# Reading a nanobody interface on an IS110 family transposase

A methionine on a β-strand offers a greasy foothold in an otherwise highly charged patch of this target, an IS110 family transposase from Desulfobacteraceae. The strand continues through a glycine and a serine to an arginine, and a neighbouring helix adds more basic side chains.

Target sequence: MEKNNITIGMDLGDQSHIVVVLDKTGEEIEMGSIRNTENSLRKFFSRYKSPTVAIEAGTHSPWISRLLNEIGCTVYVGNPRKLRIIWDSYEKSDKRDARILAMVCRVEPRLL

Starting nanobody (VHH) sequence: QVQLQESGGGLVQAGGSLRVSCAASGRDISDYTMAWFRQAPGKEREFLAAMFWDRKTFYGDSVRGRFTISRDYAKNSVDLQLDGLRPEDTAVYYCAAGDPDSPVTSAESVDYWGQGTQVTVSS

Predicted structure:
């Protein structure tokens, strides 16, 4: 089954990126740790039909956002630290920033 | 290319512990994201735990705090320690692998499956 209305949050790292995938109802359905290479990003995101993706602003976000736009993703670039003030009580885990980006993107991307 | 064989299943009393192992052959497990799933009768395969290529781990909600994923490079295996077992943990336990570009936390994203090992928890 093709995955529609997917929202993905991606917390960028130097060697790898943490991704959290939400379905149309906001439920967490997948997560991954993706190598920081163009090939790995293309392979991962090809699994979804035109997903909405929120990524962390930083060193890699310009080239990654261009790549994701080329693939057909809708991309928002945001700062999860600003968003933590709103959502800090919800999650204490390694995937927190990726999950925050995905949640905000799903609910109100203009906050990014 | 990689072949996966689970072992260590069996019958155990509720509250007990069991360790299941997944031996890989053909390729080194360090080249993959490795995961464990289970399937109870009449249910879909349920994600339990993953160890990503960069050694980060993730656990499904139903098993967090009770199950521990680890690897044994000498045996080229990935193990799942099952603690605090309950009758609802009764299932066939499957080893799974995917390349690092795949989110093996979803069954449809798995590239390679093992044959499974039965775990039965009596009350």
């Amino acid at each position: 089954m093709e995955k529609n209305n997917i929202t993905i949050g991606m917390d960028l790292g130097d060697q790898s990126h943490i991704v959290v995938v939400l379905d149309k109802t906001g439920e967490e359905i997948e997560m991954g740790s993706i190598r920081n290479t163009e090939n790995s990003l293309r392979k991962f995101f090809s699994r979804y039909k035109s997903p909405t993706v929120a990524i962390e602003a930083g060193t890699h976000s310009p080239w990654i956002s261009r790549l994701l736009n080329e693939i057909g993703c809708t991309v928002y670039v945001g700062n999860p630290r600003k968003l933590r003030i709103i959502w800090d009580s919800y999650e204490k885990s390694d995937k927190r920033d990726a999950r925050i980006l995905a949640m905000v993107c799903r609910v109100e991307p203009r906050l990014l | 290319q990689v072949q996966l064989q689970e072992s260590g299943g069996g019958l155990v009393q509720a509250g007990g512990s069991l360790r299941v192992s997944c031996a890989a052959s053909g390729r080194d497990i360090s080249d993959y994201t490795m995961a464990w799933f289970r399937q109870a009768p009449g249910k879909e395969r349920e994600f339990l735990a993953a160890m990503f290529w960069d050694r980060k781990t993730f656990y499904g909600d139903s098993v967090r705090g009770r199950f521990t994923i680890s690897r044994d490079y000498a045996k080229n295996s990935v193990d799942l320690q099952l603690d605090g077992l309950r009758p609802e943990d009764t299932a066939v336990y499957y080893c799974a692998a995917g390349d690092p570009d795949s989110p093996v936390t979803s069954a449809e994203s798995v590239d390679y499956w093992g044959q499974g090992t039965q775990v039965t928890v009596s009350s």

Every structure and every effect on binding described here came from computation, and none was measured at the bench. Residues are numbered sequentially along each chain, without an antibody numbering scheme.

In the starting model, the binder's CDR2 lay across the target's M31, G32 and S33, while CDR3 reached from target E30 to R35 and the helix bearing S40, K43, F44 and R47. Each candidate made one substitution in the current lead, initially the starting design, and was compared with it.

## 1. S106Y

The first candidate put tyrosine in place of the binder's S106, a CDR3 serine resting against target E30. It underperformed in silico. The model could not place the variant reliably, so its contacts were unknown, but an aromatic ring may have been too large for the space beside E30.

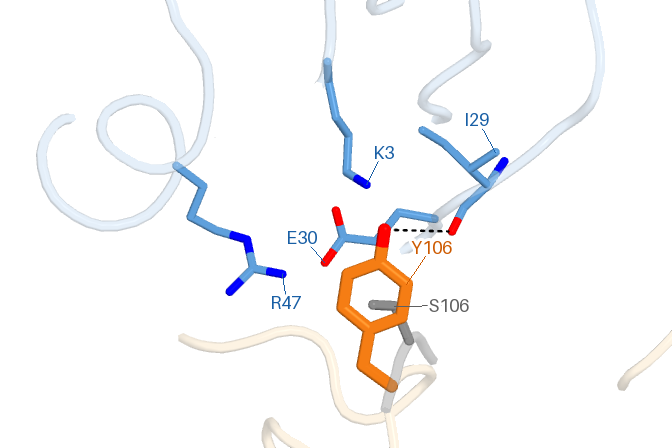
S106Y near target K3, I29, E30 and R47, with the old side chain in gray, the new one in orange and target residues in blue. Throughout, dashed lines are the polar contacts of just the one model drawn; a bond that most other predictions lack is treated as absent in the text.

## 2. D101T

Threonine replaced the binder's D101 in CDR3, which formed a salt bridge with target R35, hydrogen-bonded to S40 and touched K43. Predicted binding was weaker. No dependable pose emerged to separate the effect of charge from that of shape, although a side chain that branches close to the backbone may have fitted poorly against the helix.

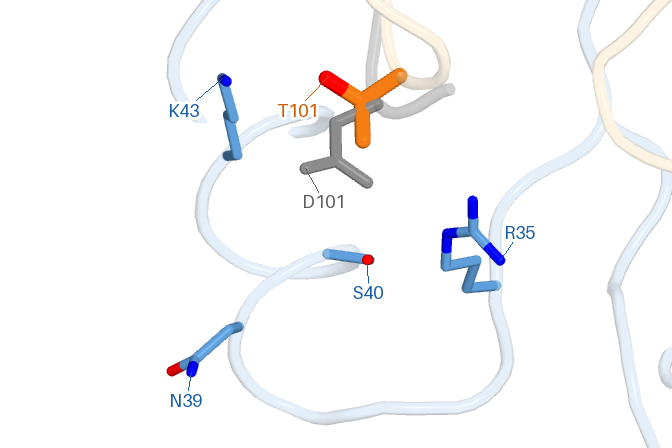
D101T beside target R35, N39, S40 and K43.

## 3. F58Y

This substitution added a hydroxyl to the binder's F58, a CDR2 ring lying against target M31 and K95. The candidate ranked about the same and was not kept. Tyrosine preserved both contacts and added hydrogen bonds to target E28 and K95. Such bonds often do little more than replace bonds to water, which may explain the lack of gain.

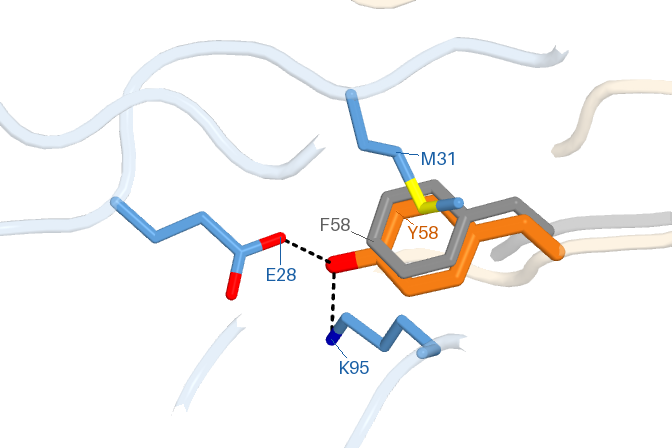
F58Y with target E28, M31 and K95.

## 4. P103D

The binder's P103, in CDR3, sat against target E30, F44 and R47 before it was changed to aspartate. The candidate ranked worse, and its bound arrangement was uncertain. Aspartate probably made a poor neighbour for the F44 ring and the acidic E30, and it also removed proline's restraint on the loop.

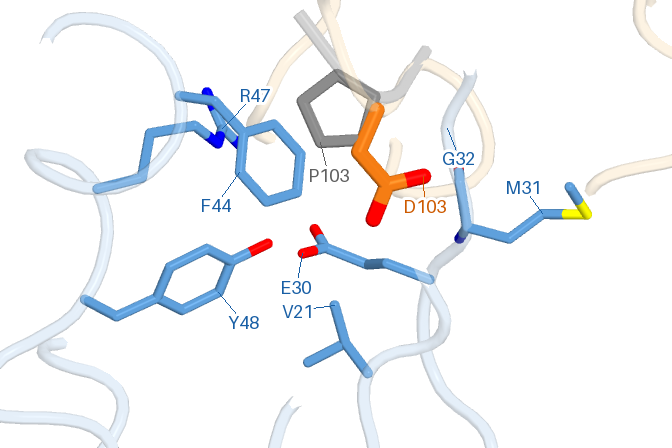
P103D laid onto the earlier design's pose, with target residues including E30, F44, R47 and Y48.

## 5. D101S

Serine took the place of binder D101, the aspartate that met target R35, S40 and K43. Predicted binding was essentially unchanged, and the current lead stayed. Serine retained the hydrogen bond to S40 while giving up the salt bridge. Set beside the threonine result, this suggested that a compact polar group mattered more here than a negative charge.

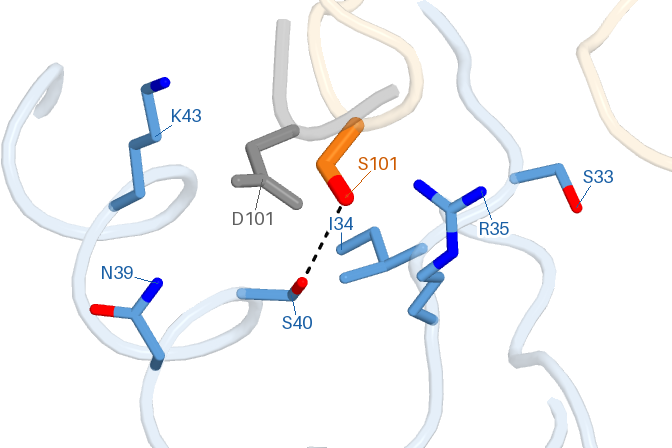
D101S among target S33, I34, R35, N39, S40 and K43.

## 6. T105A

The binder's T105, in CDR3, touched target M31 and hydrogen-bonded to its backbone. Trimming it to alanine left the ranking about level, and the substitution was not carried forward.

Alanine contacted target E30 and M31. Elsewhere, binder F47 reached M31 and binder F58 reached target I18 and G32, while binder W53 and S106 lost contacts. These gains and losses may have roughly cancelled.

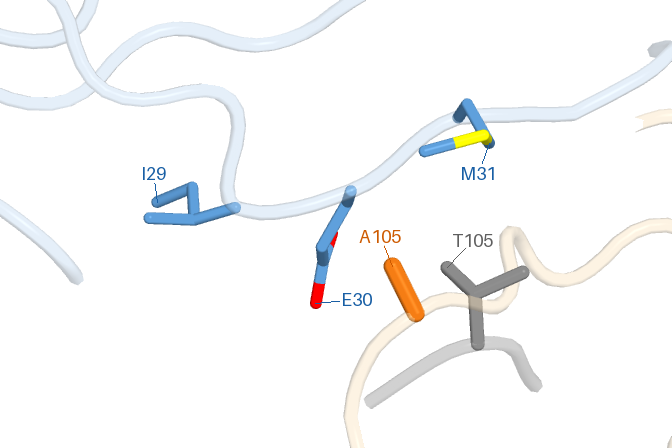
T105A next to target I29, E30 and M31.

## 7. S106D

Aspartate was substituted for binder S106, the serine adjoining target E30. This candidate ranked worse than the current lead. The model gave no trustworthy contacts, but repulsion between neighbouring carboxylates was a plausible cause. Aspartate, like tyrosine, was also larger than the serine it replaced.

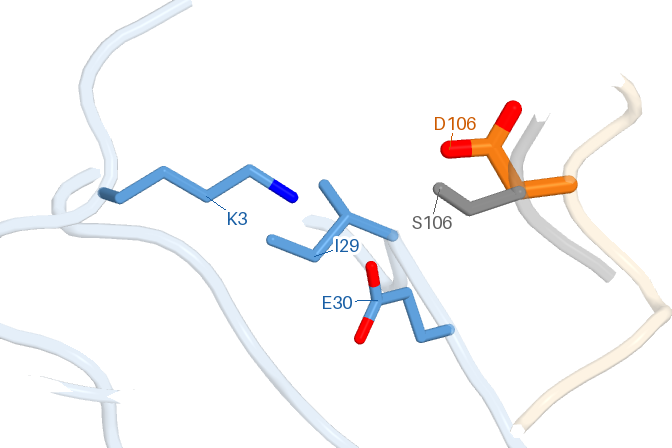
S106D near target K3, I29 and E30.

## 8. F58R

Arginine replaced the binder's F58 ring, which leaned on target M31 and K95. The variant underperformed in silico and could not be positioned with confidence. The substitution probably took a hydrophobic partner away from M31 while bringing positive charge close to the lysine.

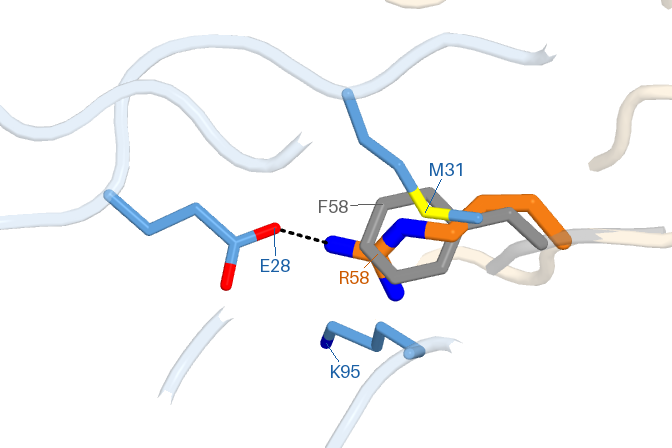
F58R with target E28, M31 and K95.

## 9. D101I

Binder D101, with its polar links to target R35 and S40, was changed to isoleucine. Weaker binding was predicted, with no reliable pose to inspect. Isoleucine has no side-chain group to hydrogen-bond to S40, and it shares threonine's β-branching, so both chemistry and shape may have counted against it.

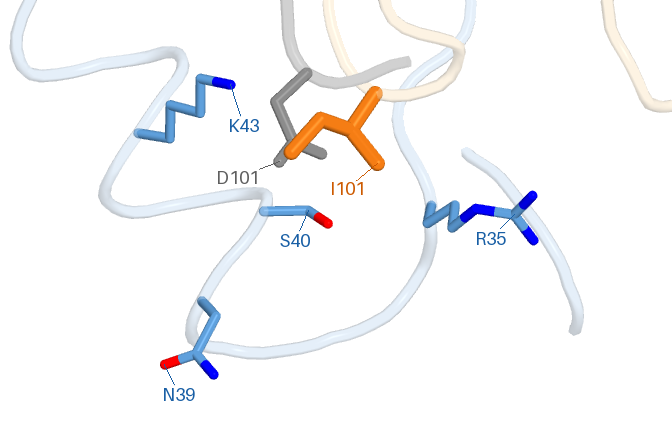
D101I beside target R35, N39, S40 and K43.

## 10. F58G

Glycine at binder position 58 removed the phenylalanine side chain that covered target M31 and K95. The candidate ranked worse, and its contacts remained unresolved. Since tyrosine had been tolerated where arginine and glycine had not, the aromatic surface appeared to be the useful feature.

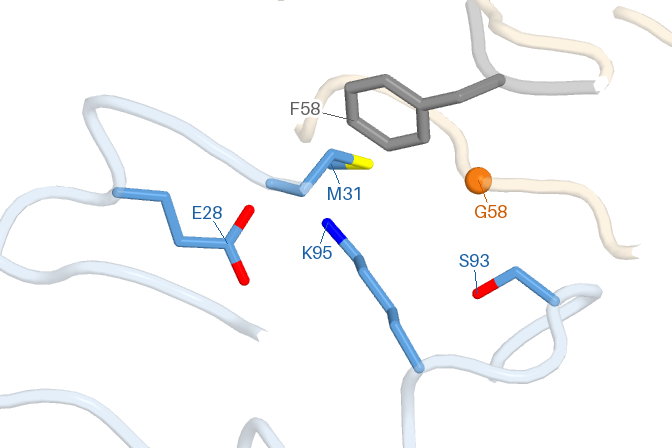
F58G with target E28, M31, S93 and K95.

## 11. P100L

Leucine replaced the binder's P100, a CDR3 proline in contact with target R35. This candidate outperformed the starting design in silico and became the current lead.

Leucine still lay against R35. Binder F58 gained contact with target I18, binder D101 sat less snugly against target S40, and binder E108 lost both its salt bridge to target K3 and its unfavourable proximity to E30. Leucine may have suited the aliphatic stem of R35, or losing proline may have let the loop settle differently. The contacts did not distinguish these explanations.

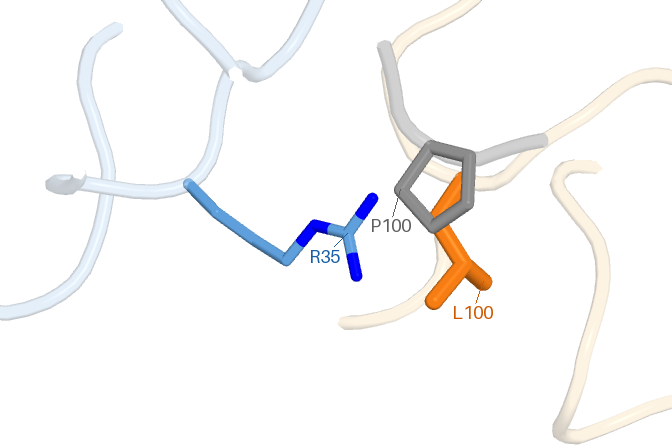
P100L alongside target R35.

## 12. D101W

In the current lead, binder D101 touched target I34, hydrogen-bonded to S40 and the R35 backbone, and formed a salt bridge with R35. With tryptophan in its place, predicted binding was far weaker. No credible pose was obtained, but the large indole probably could not fit between strand and helix, where only aspartate and serine had been tolerated.

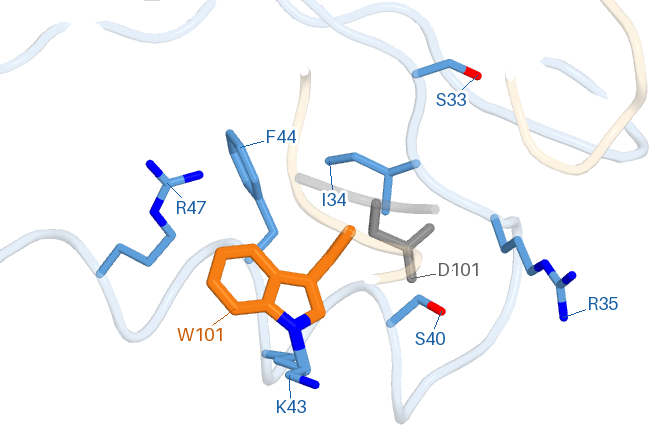
D101W among target residues including I34, R35, S40, K43 and F44.

## 13. S109T

The binder's S109, in CDR3, hydrogen-bonded to target E30 and R47. Changing it to threonine gave a candidate that ranked worse and whose placement was uncertain. Because the hydroxyl was retained, the extra methyl group may have crowded its neighbours or turned that hydroxyl away from its partners.

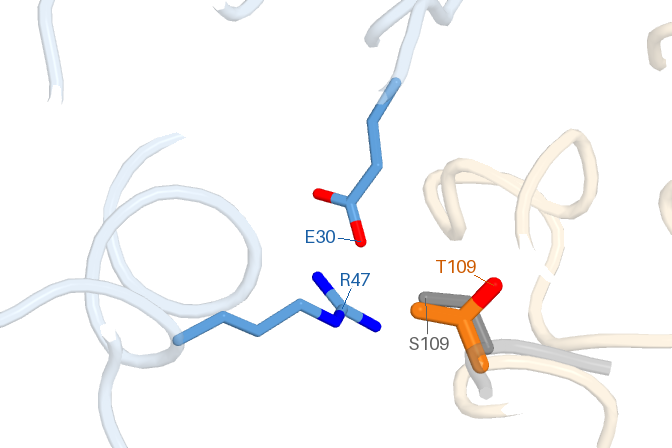
S109T with target E30 and R47.

## 14. F52Q

Glutamine replaced binder F52, a CDR2 ring lying over target G32 and S33. The candidate underperformed in silico by a wide margin, and the model settled on no convincing arrangement. A glycine leaves a strand's backbone open to a flat ring, and flexible, polar glutamine was probably a poor cover for that surface.

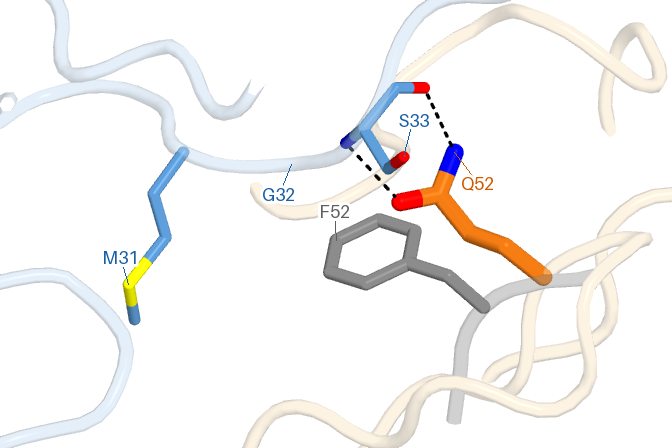
F52Q near target M31, G32 and S33.

## 15. W53F

The binder's W53, in CDR2, touched target S16 and R35 and hydrogen-bonded to the backbone of S33. When it became phenylalanine, predicted binding was stronger, and W53F joined P100L in the current lead.

The smaller ring lost the hydrogen bond but rested against target S16, S33, I34 and R35. A closer fit along the strand seemed to outweigh the polar contact.

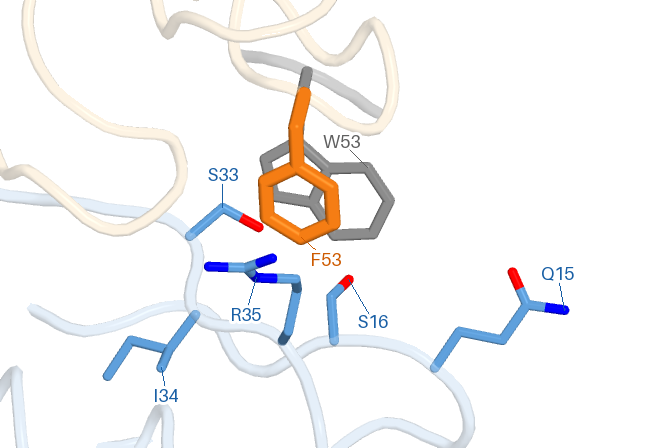
W53F among target Q15, S16, S33, I34 and R35.

## 16. F52V

Valine was substituted for binder F52, which still covered target G32 and S33. The candidate ranked far worse.

Valine reached only S33, and that target serine lost its contact with binder F53 and its hydrogen bond with binder D54. New contacts, including a backbone hydrogen bond between binder V104 and target M31, did not compensate. Hydrophobicity alone was apparently insufficient without the breadth of the ring.

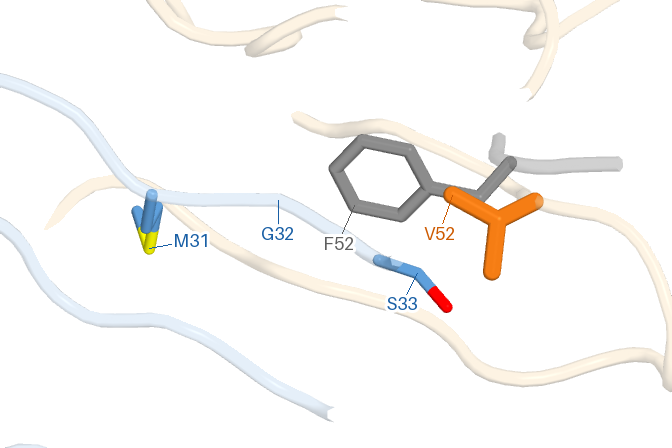
F52V near target M31, G32 and S33.

## 17. T105H

Histidine replaced binder T105, which lay against target M31 and hydrogen-bonded to its backbone. Predicted binding weakened.

Histidine touched target I29, E30 and M31 but lacked the hydrogen bond. Binder K56 also lost a salt bridge to target D94, and binder S106 lost contact with E30. Alanine had dropped the same hydrogen bond without penalty, so disturbance from the larger ring was the likelier cause.

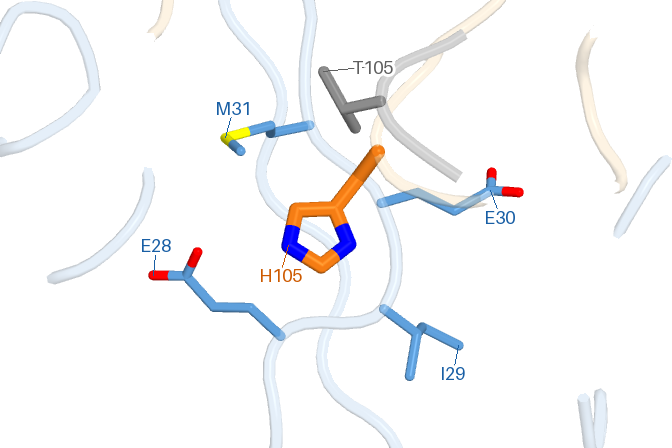
T105H next to target E28, I29, E30 and M31.

## 18. T33N

The binder's T33, in CDR1, had no persistent contact with the target and was changed to asparagine. The candidate ranked better and became the current lead, carrying P100L+W53F+T33N.

Asparagine made no lasting contact either. Binder F47 now touched target M31, the backbone of binder T57 hydrogen-bonded to target D94, and binder K56 traded its salt bridge with D94 for a simple close contact. Binder D101 lost its contacts with target I34 and the R35 backbone. An indirect effect on loop positioning was possible, but these shifts did not clearly explain the gain.

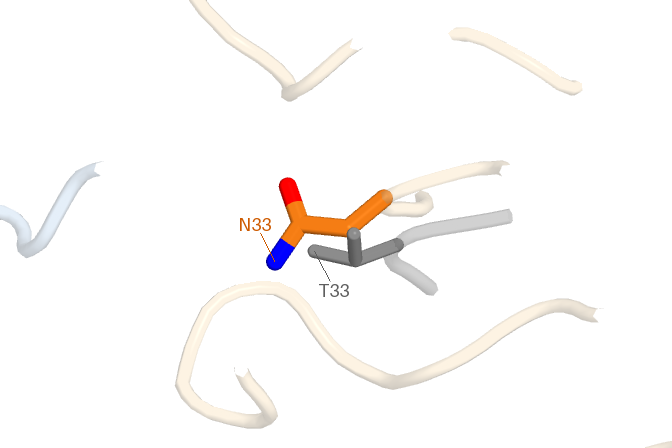
T33N on the binder, with no target residue close enough to be drawn.

## 19. F52G

Glycine removed the side chain of binder F52 from its place over target G32 and S33. Predicted binding was far weaker, and the current lead stood.

Position 52 no longer held any consistent contact. Despite some new contacts elsewhere, binder T57 lost its hydrogen bond to target D94 and binder D101 its salt bridge to target R35. Together with glutamine and valine, this suggested that the ring helped seat the wider interface.

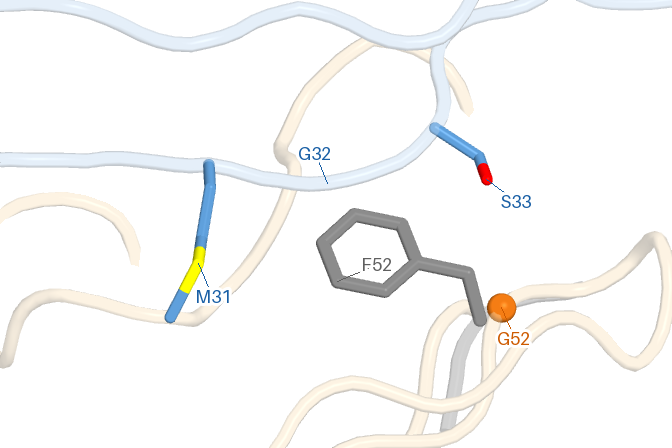
F52G near target M31, G32 and S33.

## The overall best design

The best design was T33N+W53F+P100L. It ranked far better than the starting nanobody, and its interface was predicted with moderate confidence.

Final sequence: QVQLQESGGGLVQAGGSLRVSCAASGRDISDYNMAWFRQAPGKEREFLAAMFFDRKTFYGDSVRGRFTISRDYAKNSVDLQLDGLRPEDTAVYYCAAGDLDSPVTSAESVDYWGQGTQVTVSS

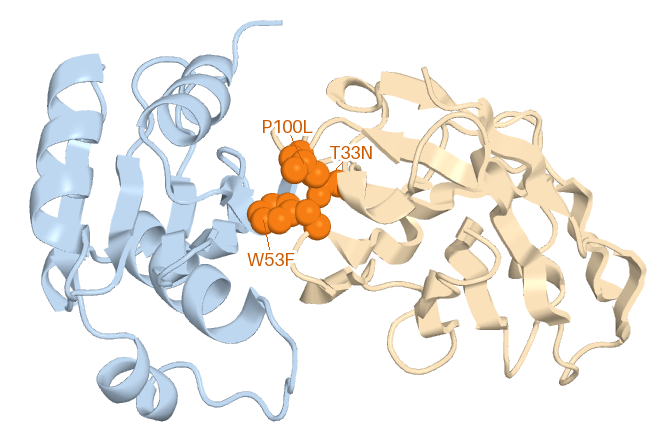
The whole final complex, with the target in pale blue, the binder in pale orange and the side chains changed by T33N+W53F+P100L as orange spheres.

## What this target wants from a binder

The predictions favored aromatic CDR2 side chains along the target strand from M31 to R35. Binder F52 was the clearest requirement, since glutamine, valine and glycine all ranked far worse. Phenylalanine was preferred to tryptophan at position 53, while position 58 accepted phenylalanine or tyrosine but fared worse with arginine or glycine. Binder D54 supplied hydrogen bonds to target S16 and S33, though it was never varied.

In CDR3, the predictions favored leucine at 100 against target R35, aspartate or serine at 101 to hydrogen-bond to target S40, and proline over aspartate at 103 against target F44 and R47. Small side chains suited the region around target E30 and M31: threonine or alanine at 105, and serine at 106 and 109, although S109 was no longer among the contacts in the final model. Away from the contact surface, asparagine was preferred to threonine at binder position 33.

By these predictions, the things to avoid were removing the CDR2 rings, placing β-branched or bulky residues at 101, enlarging positions 105, 106 or 109, and adding acidic side chains near target E30.